User: The target is a Burkholderia lipoprotein: MRIPVFCLMLFVSMSARAGSACDGLLGDYAPAAGKPATLRVEKVGGKIVLRGRDAGQWSAETAPTQEAELETDGPDKAPPGACVLEVPGGELIKMPIGSPYQVTSITGNSFTTKHSTTGVLLRRVQGFQVDGIELYRVARRGDSPSAAAR

The starting binder is a nanobody: QVQLQESGGGLEQAGDSLRLSCAASGLTGRYVAIGWFRQAPGKEREFVAYIIISTGSAYYTNSVKGRFTISRDNAKNTVYLQMNSLKPEDTAVYYCARFNLNPFSREEEIPYYWGQGTQVTVSS

Modelled complex:
């Protein structure tokens, strides 16, 4: 079967691009189910960046990110498809739904194991508490910038 | 594999200084931390200080701030607890522990890996 070079290049580019596991974080997110998106993860110039939403508008300014190196074996081995994106104030984490993660009190020698329900966690790793919130992907509803202006 | 060995404990007088050492292996990883915990007779083990190995960021319980300093020597894979202005209330067995703040850690306790302990006794 012969596929046009342009179509084959598109399929090969999609399947031959060994994109970062953090490409799975691209999209819009809300801090709670059913709420409007407040965080946008997008690629600009080949780099993943963040935008916040303020007063109903996406910020013109972006925040930088850096993909963290993951453990490939041993007790800290990341699950398949996982990624950690360093962001201002913490980490944005992609993990399989159902993956365990911990909310930890270092000074209290205690932890609570949670299981991811969304596969996307925004967490803070500083001081005496390691905690986070799960983010909810907001599906694009076909809204364009002109449609959103109504 | 994680291995931890404390040293440097002893008998001191109030106001003296003492340095504890924790020789450690298995310190690779962005979120690996070494902490010092202590247990006085009849009391539960309590947090004293910890350091994130990759950044050098250090954190202290309030009762030791300004007196104790945690540090790392990367060349020796050793973490130190410098204890100045010792008080009788600092008398305890001191343990170093390695714990992991990696989001994918499967450790069932925090800290999971512990040293054997070193006795510090401070007389008035």
């Amino acid at each position: 079967m012969r596929i046009p070079v342009f179509c084959l290049m598109l399929f090969v580019s999609m399947s031959a691009r060994a994109g970062s596991a953090c490409d799975g974080l691209l999209g819009d997110y809300a801090p709670a189910a059913g709420k409007p998106a407040t965080l946008r993860v997008e690629k600009v110039g080949g780099k993943i960046v963040l935008r916040g939403r303020d007063a109903g508008q996406w910020s013109a300014e972006t925040a930088p990110t850096q993909e963290a190196e993951l453990e490939t074996d041993g007790p800290d081995k990341a699950p398949p498809g996982a990624c950690v994106l360093e962001v201002p104030g913490g980490e944005l984490i992609k993990m399989p739904i159902g993956s365990p993660y911990q909310v930890t009190s270092i000074t209290g020698n205690s932890f609570t194991t949670k299981h991811s329900t969304t596969g996307v966690l925004l967490r803070r790793v500083q001081g005496f508490q390691v905690d986070g919130i799960e983010l909810y992907r907001v599906a694009r509803r076909g809204d364009s910038p002109s449609a959103a202006a109504r | 594999q994680v291995q931890l060995q404390e040293s440097g404990g002893g008998l001191e007088q109030a106001g003296d200084s003492l340095r504890l050492s924790c020789a450690a292996s298995g310190l690779t990883g962005r979120y690996v931390a070494i902490g010092w915990f202590r247990q006085a007779p009849g009391k539960e083990r309590e947090f004293v200080a910890y350091i994130i190995i990759s950044t050098g960021s250090a954190y202290y319980t309030n009762s030791v701030k300004g007196r104790f300093t945690i540090s790392r020597d990367n060349a020796k894979n050793t973490v130190y607890l410098q204890m100045n202005s010792l008080k009788p209330e600092d008398t305890a067995v001191y343990y170093c522990a390695r714990f992991n703040l990696n989001p994918f850690s499967r450790e069932e306790e925090i800290p999971y890996y512990w040293g054997q302990g070193t006795q510090v006794t401070v007389s008035s």

Expert: All structures and outcomes here are computed predictions, untested by experiment.

User: The first candidate is Y59Q+F104R, numbering sequentially along the chain. Binder Tyr59 grazes target Gly127, while binder Phe104 nestles among the target's Ala78, Pro79, Ala82, Val84, Ile93 and Met95. With these edits, would it be a poorer binder?

Expert: Yes, a poorer one is predicted. No reliable pose emerges, probably because charged arginine suits that hydrophobic pocket badly, though neither edit is tested alone.

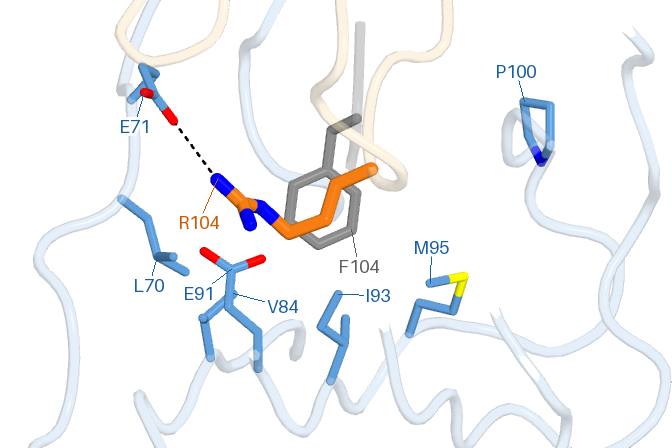
F104R, with the old side chain gray, the new one orange, and target residues including Val84, Ile93 and Met95 blue. Only one of the repeated predictions is pictured each time, with dashes for its possible hydrogen bonds; the description keeps to bonds found in a majority of the models.

User: Y50H+F104I changes the same phenylalanine and binder Tyr50, which rests on target Ile106 and Phe128. Does binding survive intact?

Expert: No, predicted binding weakens, again without a dependable pose. Isoleucine is hydrophobic, so perhaps the pocket needs a broad ring, or histidine covers the other patch less well.

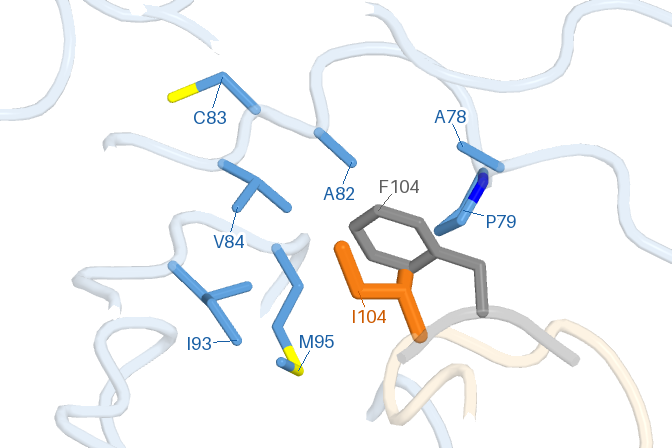
F104I with target Ala78, Pro79, Ala82 and Met95.

User: Binder Arg30 touches target Ala68 and forms a salt bridge with target Glu86; binder Ile110 skims target Asn109. Would R30L+I110E help or hurt?

Expert: Neither, really, in the prediction, so the starting design remains the current lead. Binder Leu30 lies along target Glu69, Leu70 and Glu71, with a backbone hydrogen bond to the last, possibly offsetting the lost bridge. Binder Glu110 hardly reaches target Phe111.

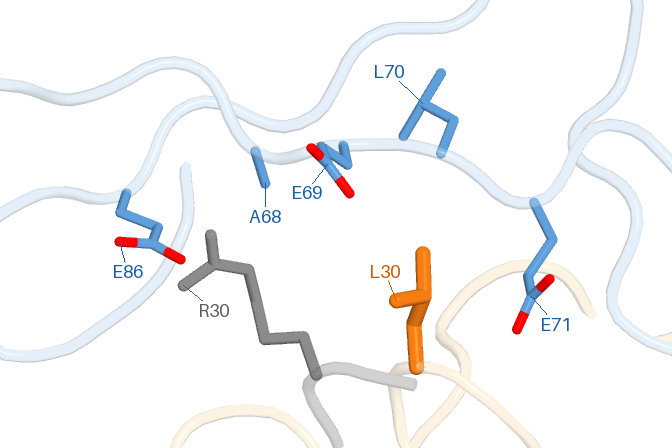
R30L with target Glu69, Leu70, Glu71 and Glu86.

User: E108K+I110A changes that isoleucine and binder Glu108, which has no steady contact. Would the complex be more or less stable?

Expert: More stable, as modelled, making this the current lead. Binder Ala110 settles against target Phe111, which binder Lys108 brushes, and binder Ser105 gains a hydrogen bond to target Asp76. The smaller side chain or the charge reversal may help seat the CDR3 loop.

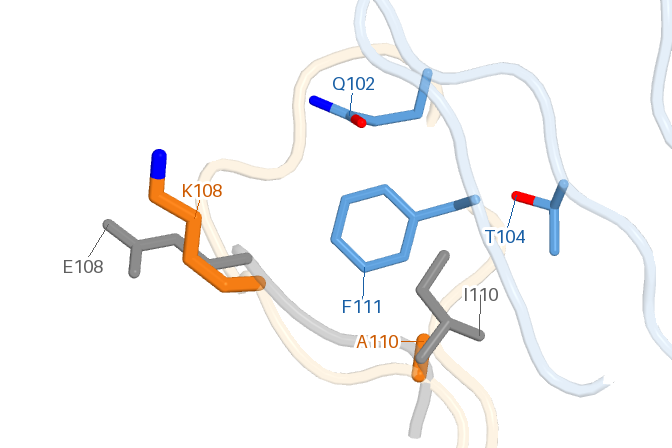
E108K+I110A with target Gln102, Thr104 and Phe111.

User: Binder Tyr31 hydrogen-bonds to target Glu91, and binder Arg106 to the backbone of target Gly74 and Pro75. Is Y31W+R106P an upgrade over the current lead?

Expert: No, it's a predicted downgrade. Binder Trp31 keeps its hydrogen bond and meets target Val84, but binder Pro106 lies against target Pro100, Tyr101 and Gln102 instead. Proline is rigid and lacks a backbone NH, which may redirect the loop.

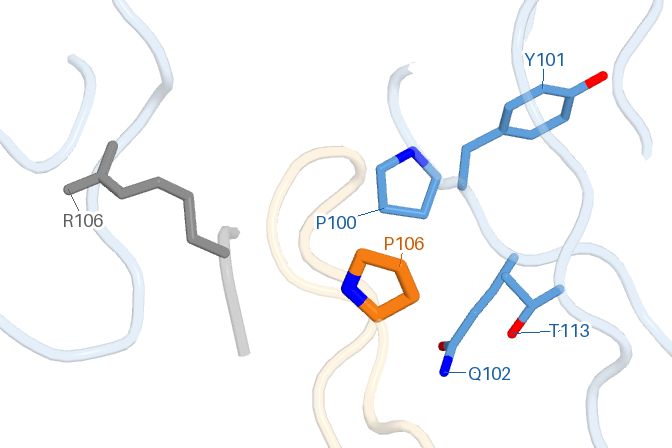
R106P with target Pro100, Tyr101 and Gln102, the old binder overlaid on the new pose.

User: Binder Phe99 leans on target Ile106, and binder Asn100 hydrogen-bonds to target Asp76. Suppose F99L+N100D were present. Would binding be poorer?

Expert: Yes, it is expected to be poorer. Binder Leu99 scarcely reaches the isoleucine, and binder Asp100 puts negative charge beside target Asp76. Thinner packing and repulsion could both contribute.

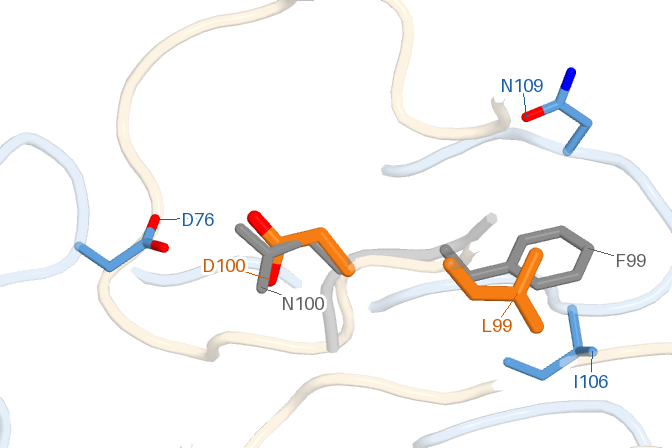
F99L+N100D with target Asp76, Ile106 and Asn109.

User: Binder Ser54 has no lasting contact, and binder Pro111 sits against target Asn109. Does binding survive S54R+P111A intact?

Expert: Yes, and predicted binding improves, so this becomes the current lead. Binder Arg54 finds no steady partner, and binder Ala111 only grazes target Phe111, which doesn't explain the gain. It may be indirect: binder Arg30 moves its salt bridge from target Glu86 to Glu69.

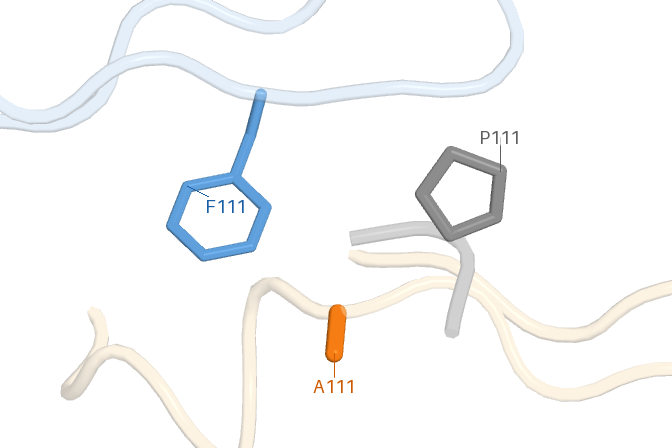
P111A with target Phe111, the old binder overlaid on the new pose.

User: Binder Tyr59 now rests on target Gly127, and binder Asn102 on target Asp76. Would Y59R+N102G help or hurt?

Expert: Neither, by prediction, and the current lead stays. Binder Arg59 skims target Gly127 and Phe128; binder Gly102 skims target Gln102 and Arg123. Elsewhere, salt bridges and hydrogen bonds are traded, perhaps evenly.

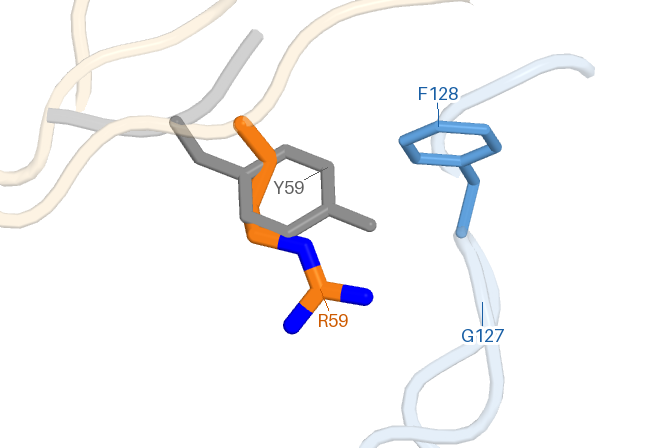
Y59R with target Gly127 and Phe128.

User: Binder Tyr31 now just brushes target Ala68 and Glu91. Binder Pro103 touches target Arg123 and shares a backbone hydrogen bond with target Gln102. Would Y31R+P103M make the complex more or less stable?

Expert: More stable, as computed, and both edits join the current lead. Binder Met103 keeps those contacts and adds target Ile93 and Tyr101, while binder Arg31 hardly meets target Glu91. Methionine's flexible, nonpolar chain plausibly fills more space, though its contribution isn't isolated.

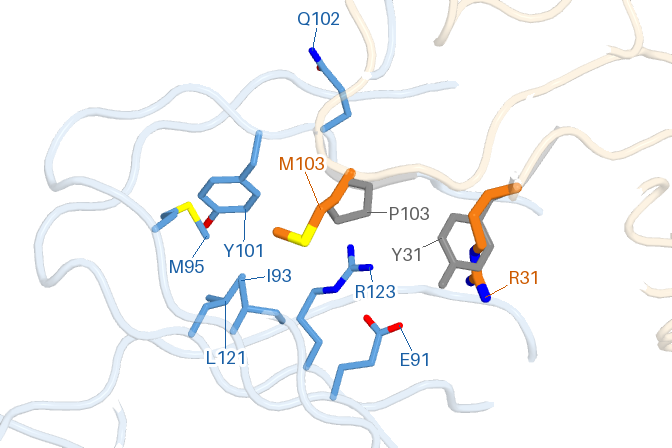
Y31R+P103M with target Glu91, Ile93, Tyr101 and Arg123.

User: Binder Phe104 still occupies its pocket, while binder Glu107 touches target Phe111 and hydrogen-bonds to target Thr113. Is F104V+E107M an upgrade?

Expert: No, it's a large predicted downgrade, with no trustworthy pose. Valine is probably too small for the pocket, and methionine cannot replace glutamate's hydrogen bonding.

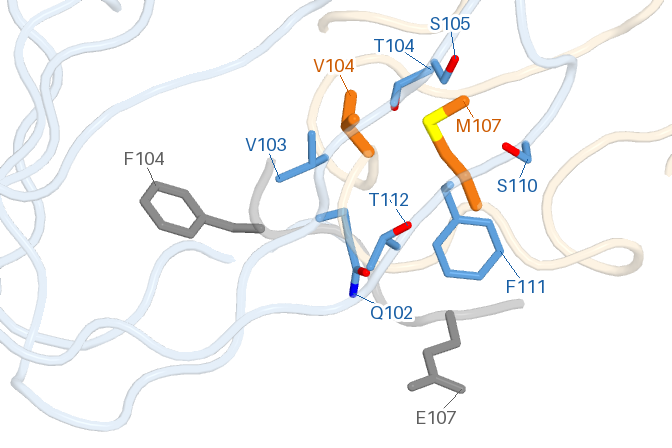
F104V+E107M with target Gln102, Thr104 and Phe111, the variant overlaid on the earlier pose.

User: Binder Phe99 contacts target Ile106, and binder Arg106 holds target Pro75. Would F99G+R106K make a poorer binder?

Expert: Yes, a far poorer one in the prediction. Binder Lys106 preserves arginine's contacts, but binder Gly99 merely grazes target Phe128, and the binder's Phe47 and Tyr50 also lose target Ile106. Removing one ring may unsettle the whole aromatic cluster.

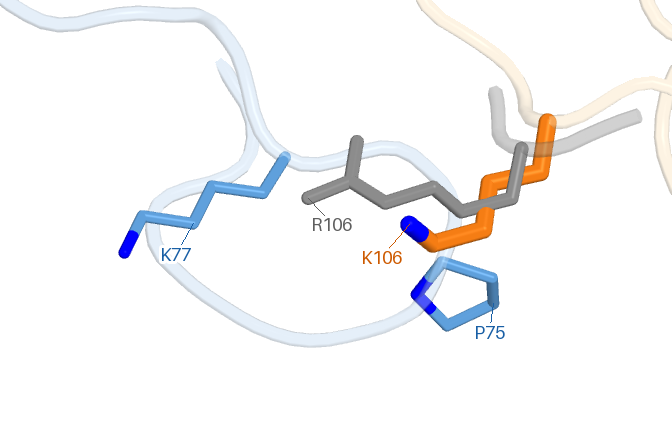
R106K with target Pro75 and Lys77.

User: Binder Tyr50 covers target Ile106 and Phe128, and binder Ser105 hydrogen-bonds through its backbone to target Gln102. Does binding survive Y50P+S105E intact?

Expert: No, modelled binding weakens sharply. The pose shifts, binder Pro50 retains only target Phe128, and binder Glu105 lies against target Asp76, bonding through its backbone. The lost ring, proline's rigidity and the neighbouring acids are all plausible causes.

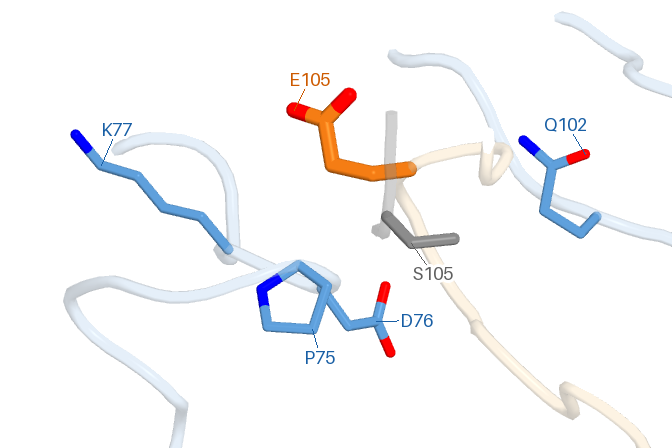
S105E with target Pro75, Asp76, Lys77 and Gln102.

User: Binder Tyr59 now lacks a steady partner. Binder Tyr112 contacts target Thr104, Asn109 and Ser110 and hydrogen-bonds to target Ser105's backbone. Would Y59Q+Y112F help or hurt?

Expert: Help, the prediction says, and this becomes the current lead. In a shifted pose, binder Gln59 hydrogen-bonds to the backbone of target Val87, Gly89 and Gly90. Binder Phe112 meets target Thr104, Phe128 and Ile106, the last vacated by binder Phe47, Tyr50 and Phe99. The amide likely suits exposed backbone, and the ring without its hydroxyl a nonpolar surface. This also suggests that F104R hurt the first candidate, although the background differs.

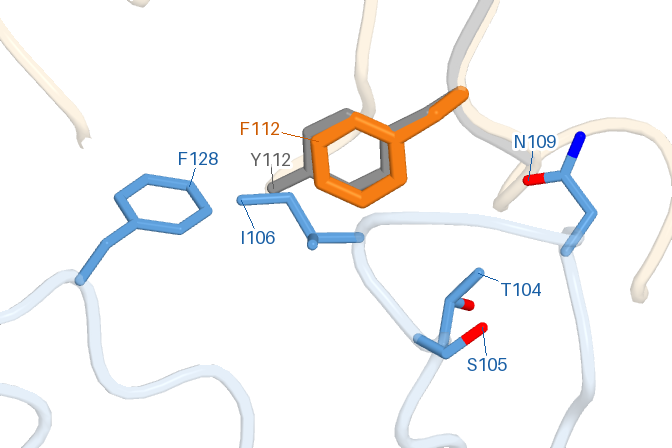
Y112F with target Thr104, Ile106 and Phe128, the old binder overlaid on the new pose.

User: Binder Phe104's pocket now includes target Tyr101, and binder Ser105 touches target Asp76. With F104I+S105K, would the complex be more or less stable?

Expert: Much less stable, as modelled. The pose moves, binder Ile104 contacts only target Ile93 and Met95, and binder Lys105 turns to target Gln102 and Phe111. A branched chain seems a poor substitute for the flat ring, though lysine may share the blame.

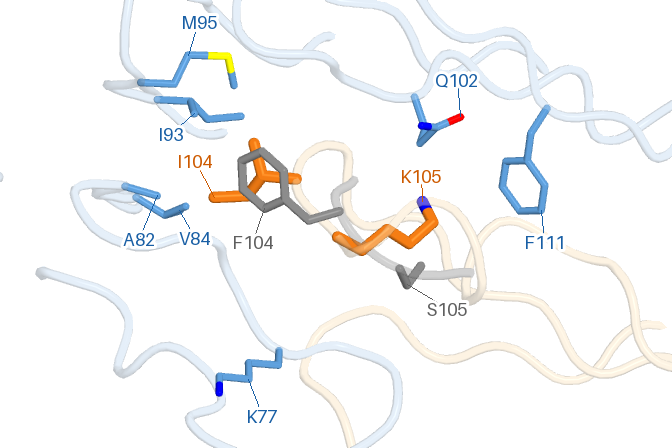
F104I+S105K with target Ile93, Met95, Gln102 and Phe111.

User: Binder Asn102 hydrogen-bonds to target Asp76's backbone, and binder Ala111 lightly touches target Thr104, Asn109 and Phe111. Is N102S+A111N an upgrade?

Expert: No, a downgrade is predicted. Binder Ser102 loses that bond, and binder Asn111 presses on target Asn109. Since a candidate with glycine at 102 held level earlier, the cost may lie elsewhere: binder Tyr50 leaves target Phe128, and binder Phe104 leaves target Tyr101.

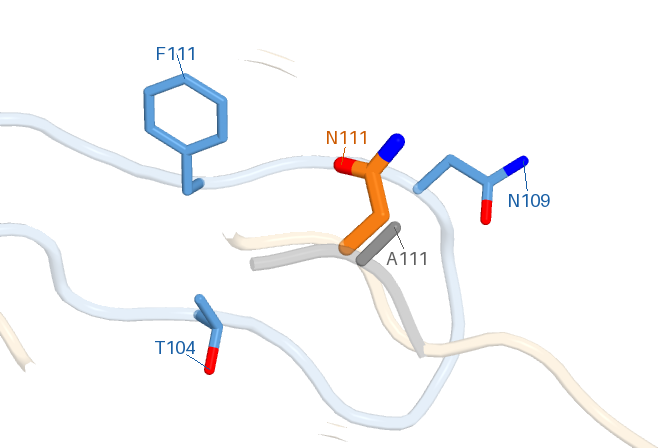
A111N with target Thr104, Asn109 and Phe111.

User: Binder Tyr50 rests on target Val125 and Phe128, and binder Ala110 on target Phe111. Suppose Y50H+A110S were present. Would binding be poorer?

Expert: Yes, far poorer by prediction. The binder repositions, its His50 hydrogen-bonding to target Gly127's backbone and its Ser110 grazing target Asp76. Both edits add polarity at hydrophobic contacts, which probably loosens them.

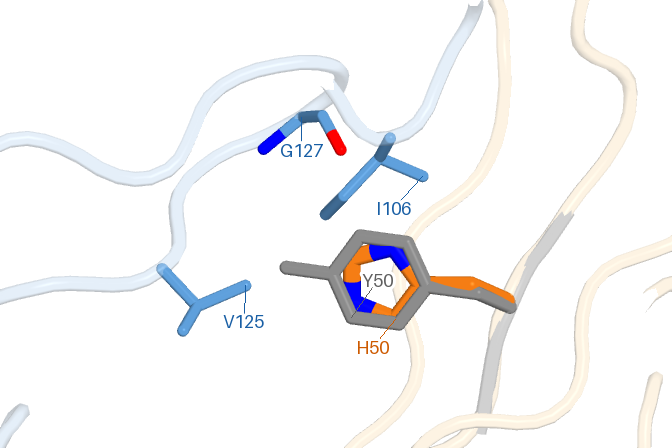
Y50H with target Ile106, Val125 and Gly127, the old binder overlaid on the new pose.

User: Which design is best overall?

Expert: The one carrying Y31R+S54R+Y59Q+P103M+E108K+I110A+P111A+Y112F, which has a confidently modelled interface and is predicted to bind far better than the start.

Its sequence is: QVQLQESGGGLEQAGDSLRLSCAASGLTGRRVAIGWFRQAPGKEREFVAYIIIRTGSAQYTNSVKGRFTISRDNAKNTVYLQMNSLKPEDTAVYYCARFNLNMFSREKEAAFYWGQGTQVTVSS

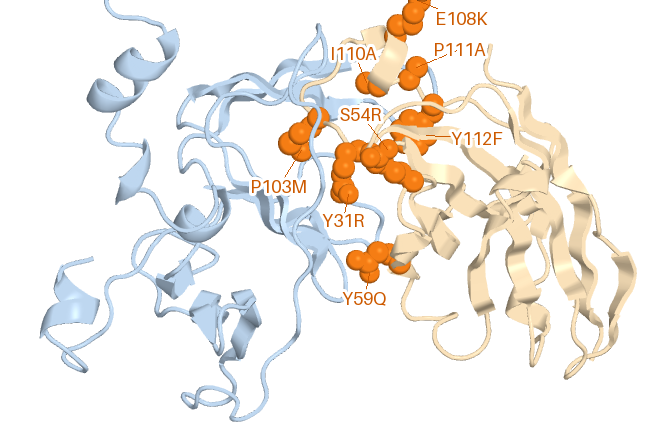
The final complex, target pale blue and binder pale orange, with changed side chains as orange spheres.

User: What does this target want from a binder?

Expert: The edits come in pairs, so single-position preferences are inferences. The predictions favor phenylalanine at binder 104, in the pocket of target Ala78, Pro79, Ala82 and Met95, with methionine at binder 103 reaching target Ile93 and Tyr101. They favor aromatics at binder 37, 47, 50, 99 and 112 around target Ile106, Val125 and Phe128, and small, nonpolar alanine at binder 110 against target Phe111.

Around these patches, the favored design sets arginines at binder 30, 31 and 54 against target Glu69, Glu71, Glu86 and Glu91, while the amides of binder Gln59 and Asn102 bond to target backbone.

The predictions argue against charged or branched side chains at binder 104, replacing binder Tyr50 or Phe99, proline at binder 106, and new acids at binder 100 or 105, beside target Asp76.